The target was a DUF960 domain-containing protein from Streptococcus.

Target sequence: MRELYSLEKKWIKLMLKADFKGKKIITEQLSNAYVVSEEIARGFASIKLGTFTRIRYPFPERVPITMLVYIDDFKGYRPIEFLLHVVDGYVDELEIFDAAGFDIEDYSSIPLDNIKYQT

Starting nanobody, numbered sequentially along the chain: QLQLVESGGGLVQAGGSLRLSCTASGSAYYMGWFRQGPGKEREFVASILVEYGNTYYVDSVKGRFTISRDNAKNTLYLQMNSLKSEDTAVYYCAAYVLGPTFAYGHWGKGTRVTVSS

Predicted structure:
Amino acid sequence: MRELYSLEKKWIKLMLKADFKGKKIITEQLSNAYVVSEEIARGFASIKLGTFTRIRYPFPERVPITMLVYIDDFKGYRPIEFLLHVVDGYVDELEIFDAAGFDIEDYSSIPLDNIKYQT
Amino acid sequence: QLQLVESGGGLVQAGGSLRLSCTASGSAYYMGWFRQGPGKEREFVASILVEYGNTYYVDSVKGRFTISRDNAKNTLYLQMNSLKSEDTAVYYCAAYVLGPTFAYGHWGKGTRVTVSS
Repeated sequence: MRELYSLEKKWIKLMLKADFKGKKIITEQLSNAYVVSEEIARGFASIKLGTFTRIRYPFPERVPITMLVYIDDFKGYRPIEFLLHVVDGYVDELEIFDAAGFDIEDYSSIPLDNIKYQT
Repeated sequence: QLQLVESGGGLVQAGGSLRLSCTASGSAYYMGWFRQGPGKEREFVASILVEYGNTYYVDSVKGRFTISRDNAKNTLYLQMNSLKSEDTAVYYCAAYVLGPTFAYGHWGKGTRVTVSS
């Protein structure tokens, strides 16, 4: 169990710029979040989260907010997706993947300058 | 277990067209087409965000290939026009299902496309 890294906090801060149902509750849960475990593979990242917050997210959406970071390189124009999963009313996972299924060699190098949101 | 079955591959002359199909046994977050040419690594061709219909293409096929989906039939299509010899490959349907597995974790067995000059 660990605190979120500064890069992970930066990603979450950017995701919370979006307007979405239940944002206030999700923001509270993420302000008290910690990392349970992580799996960082070439094809995806899974950062399992827990929260000390007891306020349950009451809506049915498993993924209330997705951040789409658009890149354009020799593999084409496509998003790197950051998905916030909510399970049983609590933030559960930050998932990162390339929409085309390419490997992400260096997650810290993902350019964060062309962002869209999916709510 | 999600199952994906491709069809529609074959032999076609350069400049010709083919349409590939992939029937899925269930729903997915993304579906896509990948291909593996002789002696090459598997590469991305196209994908579709199933719920919203956003599409993405590798630059080498942009303007020539169109990915689409029939939601009622759970069927993914790849319309391939202006085919070139470098499009010769085994084409794979793949799916990304949200949940405990990550990334494109479900694959068909592939359908062969041969483009002759």

All structures and outcomes below were computed, and no affinity was measured.

## Variant 1: Y30F

Y30F removed the hydroxyl from binder Tyr30, which hydrogen-bonded to target Glu81 and lay against Glu81, Phe97 and Ala99. According to the structural model, the mutation greatly decreased binding. No reliable pose emerged even with the ring preserved, suggesting that the hydroxyl's bond to the carboxylate was important.

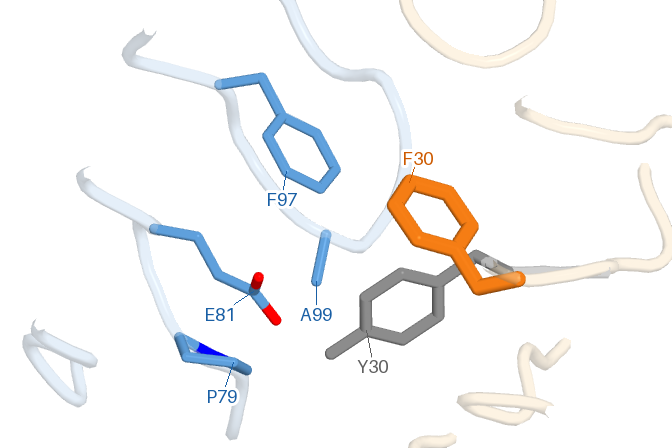
Y30F laid onto the earlier pose, with the old side chain gray, the new one orange, and target Pro79, Glu81, Phe97 and Ala99 blue. Each close-up shows one of several predicted models, with close polar atoms joined by dashes; the description keeps to bonds found in a majority of the models.

## Variant 2: Y30T

Y30T put a short, hydroxyl-bearing residue in place of the same tyrosine beside target Glu81. Scored against the target, it showed a large loss in predicted affinity. The binder's placement was uncertain. Threonine was probably too short to reach Glu81 or cover Phe97.

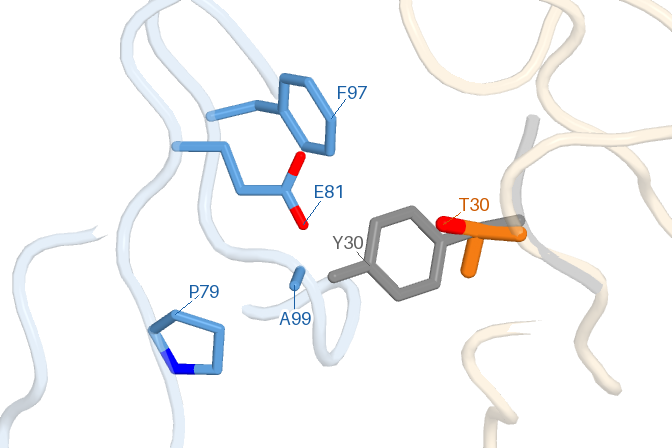
Y30T with target Pro79, Glu81, Phe97 and Ala99.

## Variant 3: Y96E

Y96E replaced binder Tyr96, which hydrogen-bonded to Glu95 and rested on Phe97, both strand residues of the target. The prediction was that binding fell sharply, and no dependable complex was found. The new carboxylate likely repelled Glu95 while leaving Phe97 without this aromatic partner.

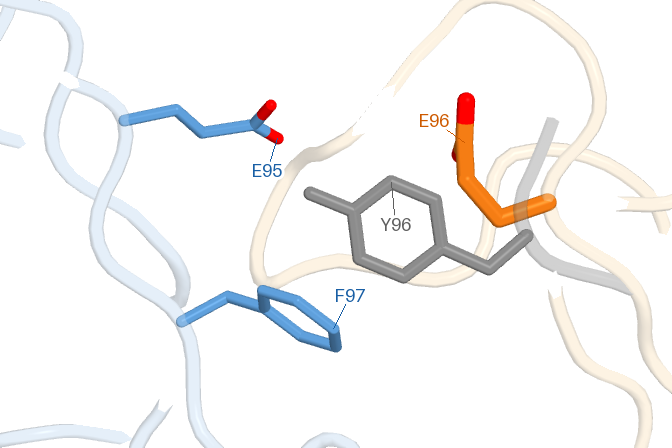
Y96E laid onto the earlier pose, with target Glu95 and Phe97.

## Variant 4: Y56V

Y56V shortened binder Tyr56, which hydrogen-bonded to target Tyr70 and lay along Arg78 and Pro79. In the model, this greatly weakened binding and left the pose unresolved. Valine has no side-chain hydrogen-bonding group and presumably covered too little of this strand surface.

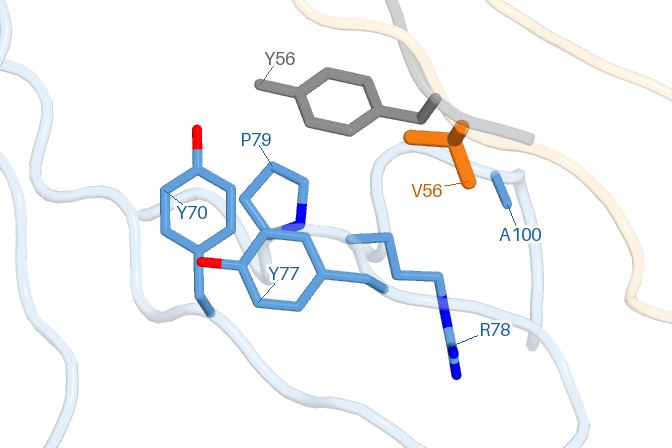
Y56V with target Tyr70, Tyr77, Arg78 and Pro79.

## Variant 5: L49T

L49T introduced a small polar residue at binder Leu49, which only grazed target Gln118. The variant showed a large loss in computed affinity and could not be placed reliably. So faint a contact did not explain the result, though threonine's branching next to the backbone may have disturbed the binder's local shape.

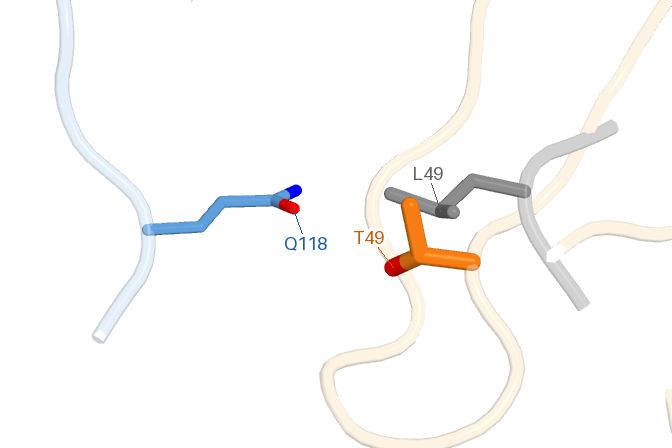
L49T with target Gln118.

## Variant 6: Y52H

Y52H put a smaller ring at binder Tyr52, which leaned on target Gln118. Predicted binding was about flat, and the starting nanobody remained the best design so far. His52 still met Gln118, while binder Phe102 lost contact with target Ser46. Either ring seemed adequate here.

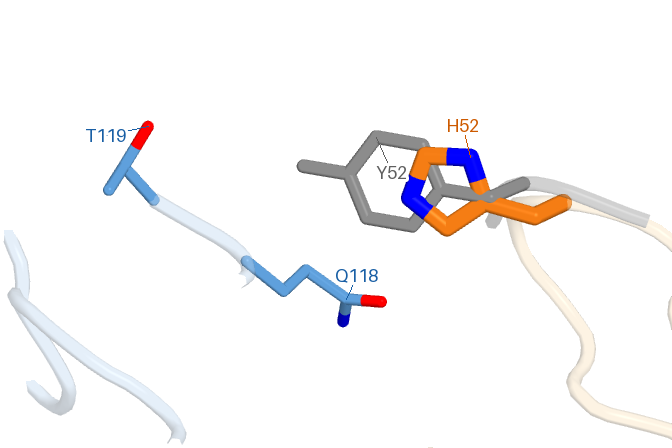
Y52H with target Gln118 and Thr119.

## Variant 7: Y56Q

Y56Q substituted a flexible amide for the binder tyrosine that met target Tyr70, Arg78 and Pro79. According to the model, binding decreased greatly, with no trustworthy pose. Glutamine can hydrogen-bond, so polarity alone appeared insufficient without tyrosine's reach and flat surface.

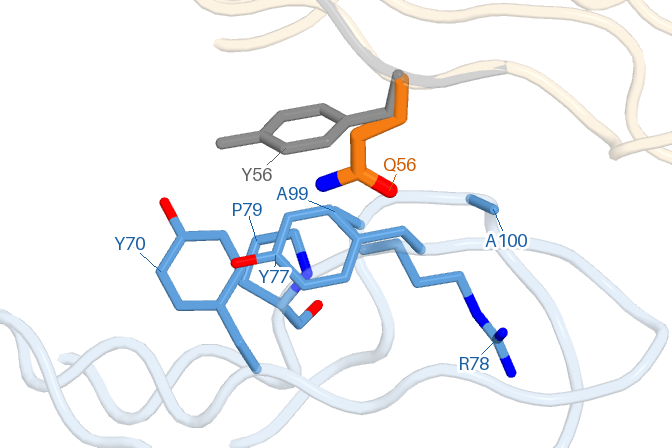
Y56Q laid onto the earlier pose, with target Tyr70, Tyr77, Arg78 and Pro79.

## Variant 8: Y30L

Y30L placed an aliphatic side chain where binder Tyr30 met target Glu81, Phe97 and Ala99. Against the target, it gave a large loss in predicted affinity and no settled pose. As with phenylalanine, hydrophobic bulk apparently could not replace the bond to Glu81.

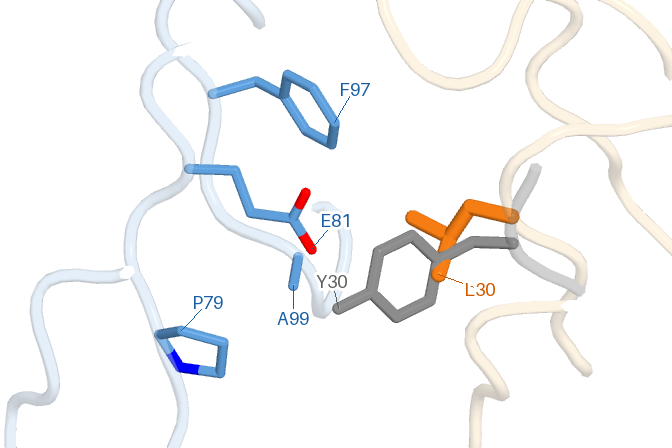
Y30L with target Pro79, Glu81, Phe97 and Ala99.

## Variant 9: Y96H

Y96H exchanged binder Tyr96, the partner of target Glu95 and Phe97, for histidine. The prediction was that binding rose sharply, making this the best design so far. His96 kept the hydrogen bond to Glu95 and the packing against Phe97, and binder Ala103 now reached Phe97 too. The compact ring may have done tyrosine's job while letting the surrounding loop settle closer.

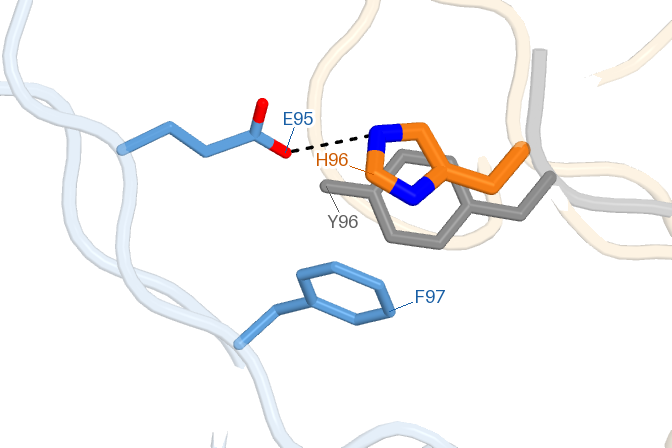
Y96H with target Glu95 and Phe97.

## Variant 10: Y30K

With Y96H carried forward, Y30K put a positive charge where binder Tyr30 bonded to target Glu81 and touched Phe97 and Ala99. The model indicated much weaker binding and gave no reliable arrangement. Lysine could in principle pair with Glu81, but its flexible chain was probably a poor substitute for a hydroxyl held on a rigid ring.

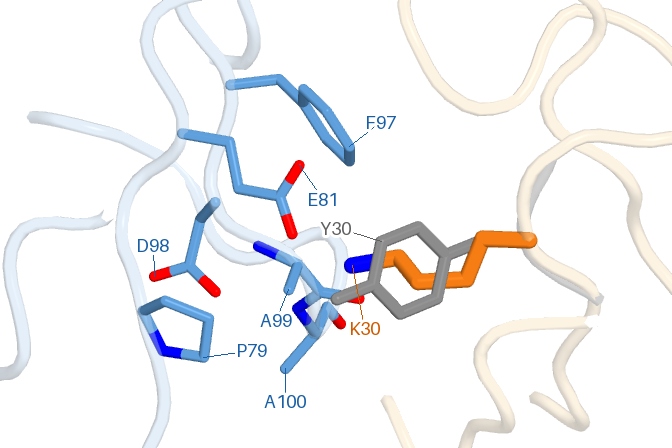
Y30K laid onto the earlier pose, with target Pro79, Glu81, Phe97 and Ala99.

## Variant 11: Y29L

Y29L replaced binder Tyr29, which hydrogen-bonded to target Glu81 and Gln118 and sat against Glu81, Leu83 and Phe97. The variant showed a large loss in computed affinity, and its pose was uncertain. Leucine might have suited the hydrophobic neighbors, but it had no polar group to offer Glu81.

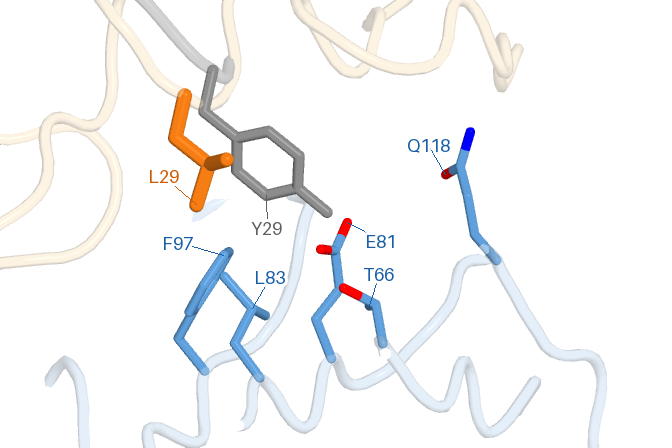
Y29L with target Glu81, Leu83, Phe97 and Gln118.

## Variant 12: P100G

P100G changed Pro100, in the binder's third binding loop (CDR3), which had no consistent target contact. Predicted binding was up, and Y96H+P100G became the best design so far.

Gly100 itself only brushed target Phe44, but contacts shifted elsewhere. Binder Tyr52 gained a hydrogen bond to the backbone of target Thr119, binder Tyr56 packed against target Tyr70, and binder Leu98 reached target Arg62. Binder Tyr29 lost its bond to target Gln118, while binder Phe34 and Phe102 parted from target Gly101 and Phe44, respectively. Releasing proline's backbone constraint may have let the nanobody seat itself better.

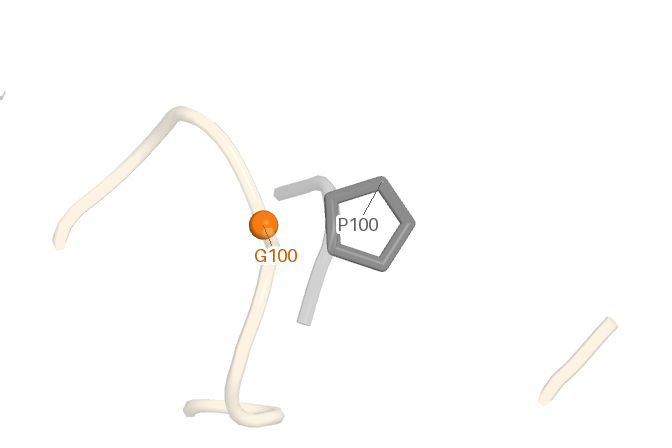
P100G, with no target residue near enough to be drawn.

## Variant 13: Y29I

Y29I put a branched hydrophobic residue at binder Tyr29, which still bonded to target Glu81 and covered Leu83 and Phe97. According to the structural model, binding decreased greatly, leaving no dependable pose. Like leucine, isoleucine lacked both ring and hydroxyl, so the importance of each could not be separated.

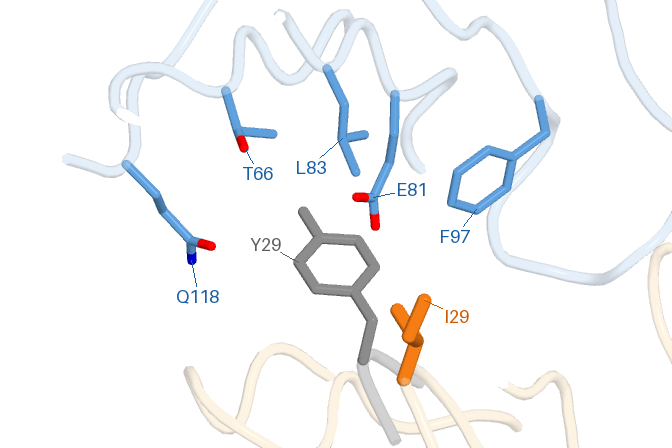
Y29I with target Glu81, Leu83, Phe97 and Gln118.

## Variant 14: Y56H

Y56H placed a smaller polar ring at binder Tyr56, which bonded to target Tyr70 and lay against Tyr70, Arg78 and Pro79. Scored against the target, it showed a large loss in predicted affinity and no clear placement. Histidine was probably too short to span this patch, even though it had suited position 96.

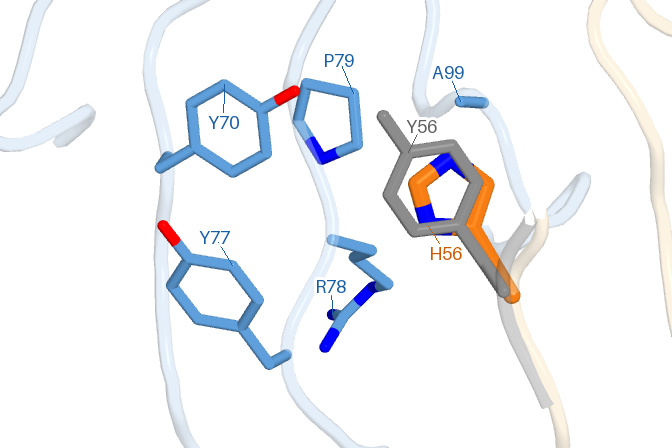
Y56H with target Tyr70, Tyr77, Arg78 and Pro79.

## Variant 15: G99Q

G99Q added a side chain at binder Gly99, which lightly touched target Arg62 and His85. The prediction was that binding went down. Gln99 did pack against Arg62, in a target loop, but that contact may not have repaid the loss of glycine's small size and backbone freedom.

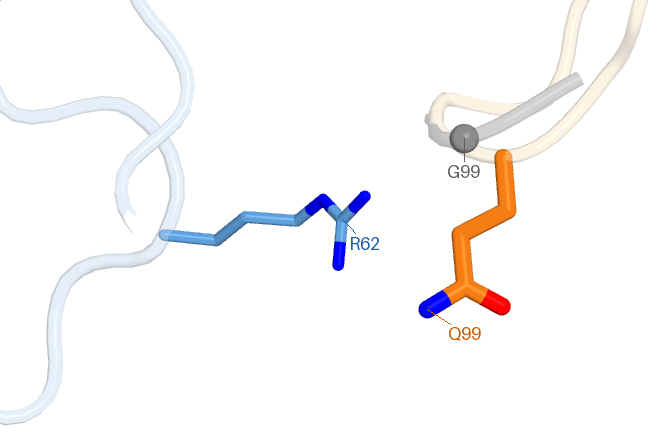
G99Q with target Arg62.

## Variant 16: G99W

G99W put a bulky aromatic at the same binder glycine near target Arg62 and His85. In the model, the mutation greatly reduced binding. Trp99 only skimmed Arg62, and binder Leu98 lost its contact with that arginine. The indole likely distorted the loop without finding a useful site of its own.

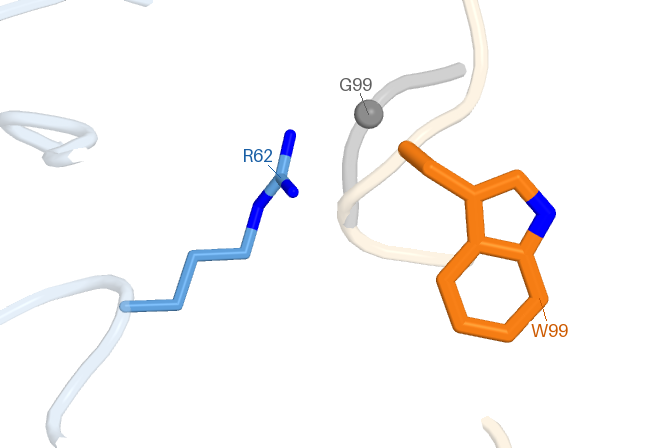
G99W with target Arg62.

## Variant 17: L49N

L49N introduced an amide at binder Leu49, then in marginal contact with target Glu81 and Gln118. The variant showed a gain in predicted affinity, and L49N+Y96H+P100G became the best design so far. Asn49 made the same faint contacts, which left the gain unexplained. It may have suited the polar surroundings while avoiding threonine's branching, although L49T had been tried on a different background.

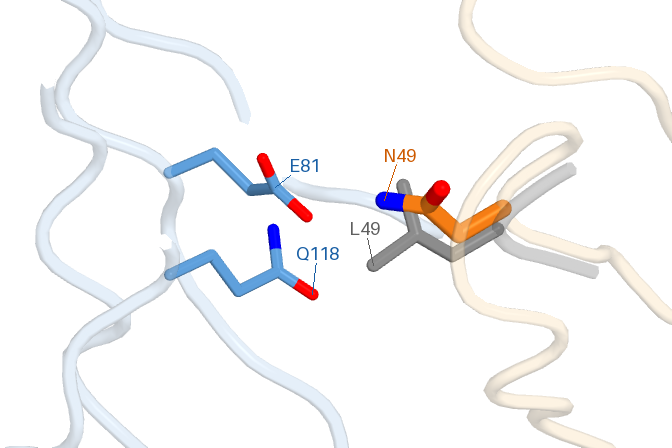
L49N with target Glu81 and Gln118.

## Variant 18: Y29P

Y29P put proline at binder Tyr29, which bonded to target Glu81 and rested on Leu83 and Phe97. Computed binding was sharply down, and the complex had no reliable pose. Proline lacked the ring surface and hydroxyl behind those contacts and may also have bent the binder's first binding loop.

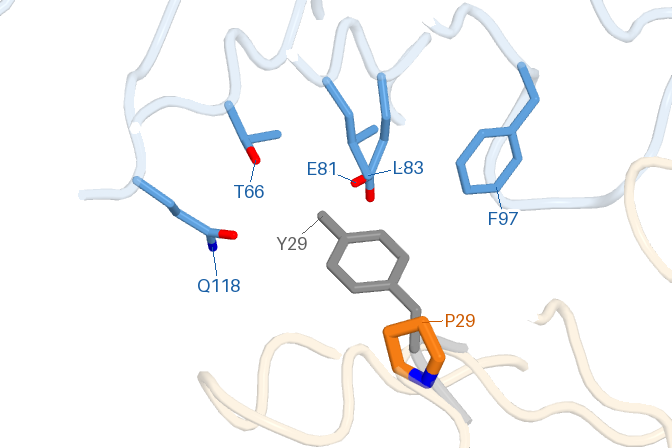
Y29P with target Glu81, Leu83, Phe97 and Gln118.

## Variant 19: Y104R

Y104R replaced binder Tyr104, which hydrogen-bonded to the backbone of target Ala99 and lay against the loop residues Ala99 and Gly101. According to the model, binding decreased greatly. Arg104 met target Phe44 instead, binder Leu98 lost target Arg62 and Val63, and binder Ala103 lost target Phe97. Tyr104 therefore seemed to hold much of CDR3 in position.

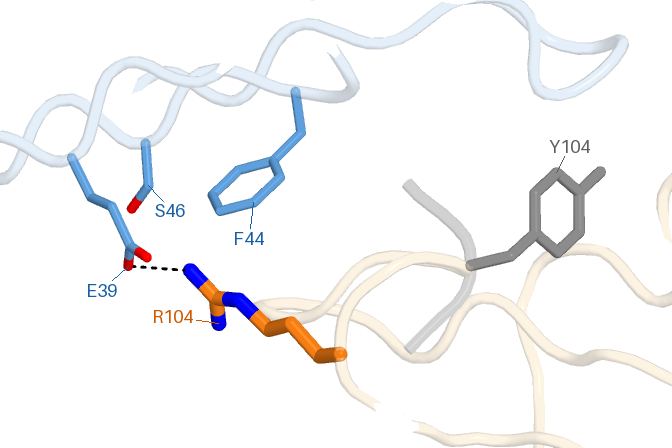
Y104R, with the old binder laid onto the new pose beside target Glu39, Phe44 and Ser46.

## The final design

The best design overall was L49N+Y96H+P100G. It was predicted to bind far better than the starting nanobody, and its interface was modelled with confidence.

Final sequence: QLQLVESGGGLVQAGGSLRLSCTASGSAYYMGWFRQGPGKEREFVASINVEYGNTYYVDSVKGRFTISRDNAKNTLYLQMNSLKSEDTAVYYCAAHVLGGTFAYGHWGKGTRVTVSS

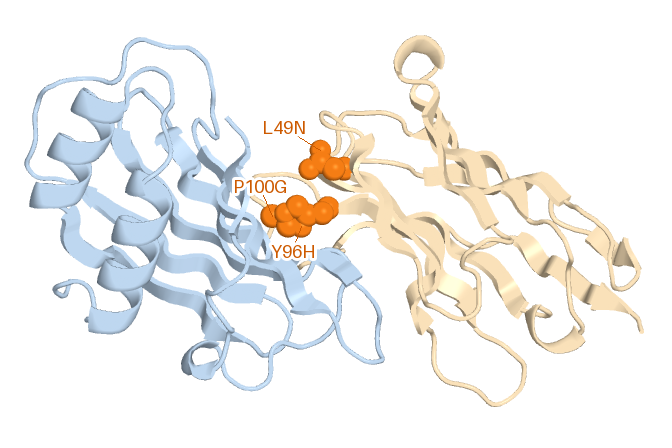
The whole final complex, with the target pale blue, the binder pale orange and the side chains that differ from the start as orange spheres.

## What this target wants from a binder

The predictions favored rings that could also hydrogen-bond, laid across the target's strands. Binder Tyr29 and Tyr30 both bonded to target Glu81 and covered Phe97, and at position 30 even removing the hydroxyl was costly. Binder Tyr56 spanned target Tyr70, Arg78 and Pro79, where valine, glutamine and histidine were all poor replacements. At binder position 96, facing target Glu95 and Phe97, the smaller histidine was strongly preferred to tyrosine.

Along the target's loops, the predictions favored tyrosine over arginine at binder position 104, where it bonded to the backbone of target Ala99. In the final model, binder Ser47 also bonded to that backbone, binder Phe44 met target Ala100 and Phe102, and binder Leu98 lay against target Arg62, Val63 and His85, though none of these binder residues was varied. Around the edges, the models preferred glycine at binder positions 99 and 100 and asparagine at 49, and accepted tyrosine or histidine at 52.

The predictions argued against replacing the binder's tyrosines at 29, 30, 56 and 104, placing an acid opposite target Glu95, adding bulk at binder position 99, or using threonine at 49. They favored keeping those tyrosines and His96 as anchors, with small, flexible residues in the middle of CDR3.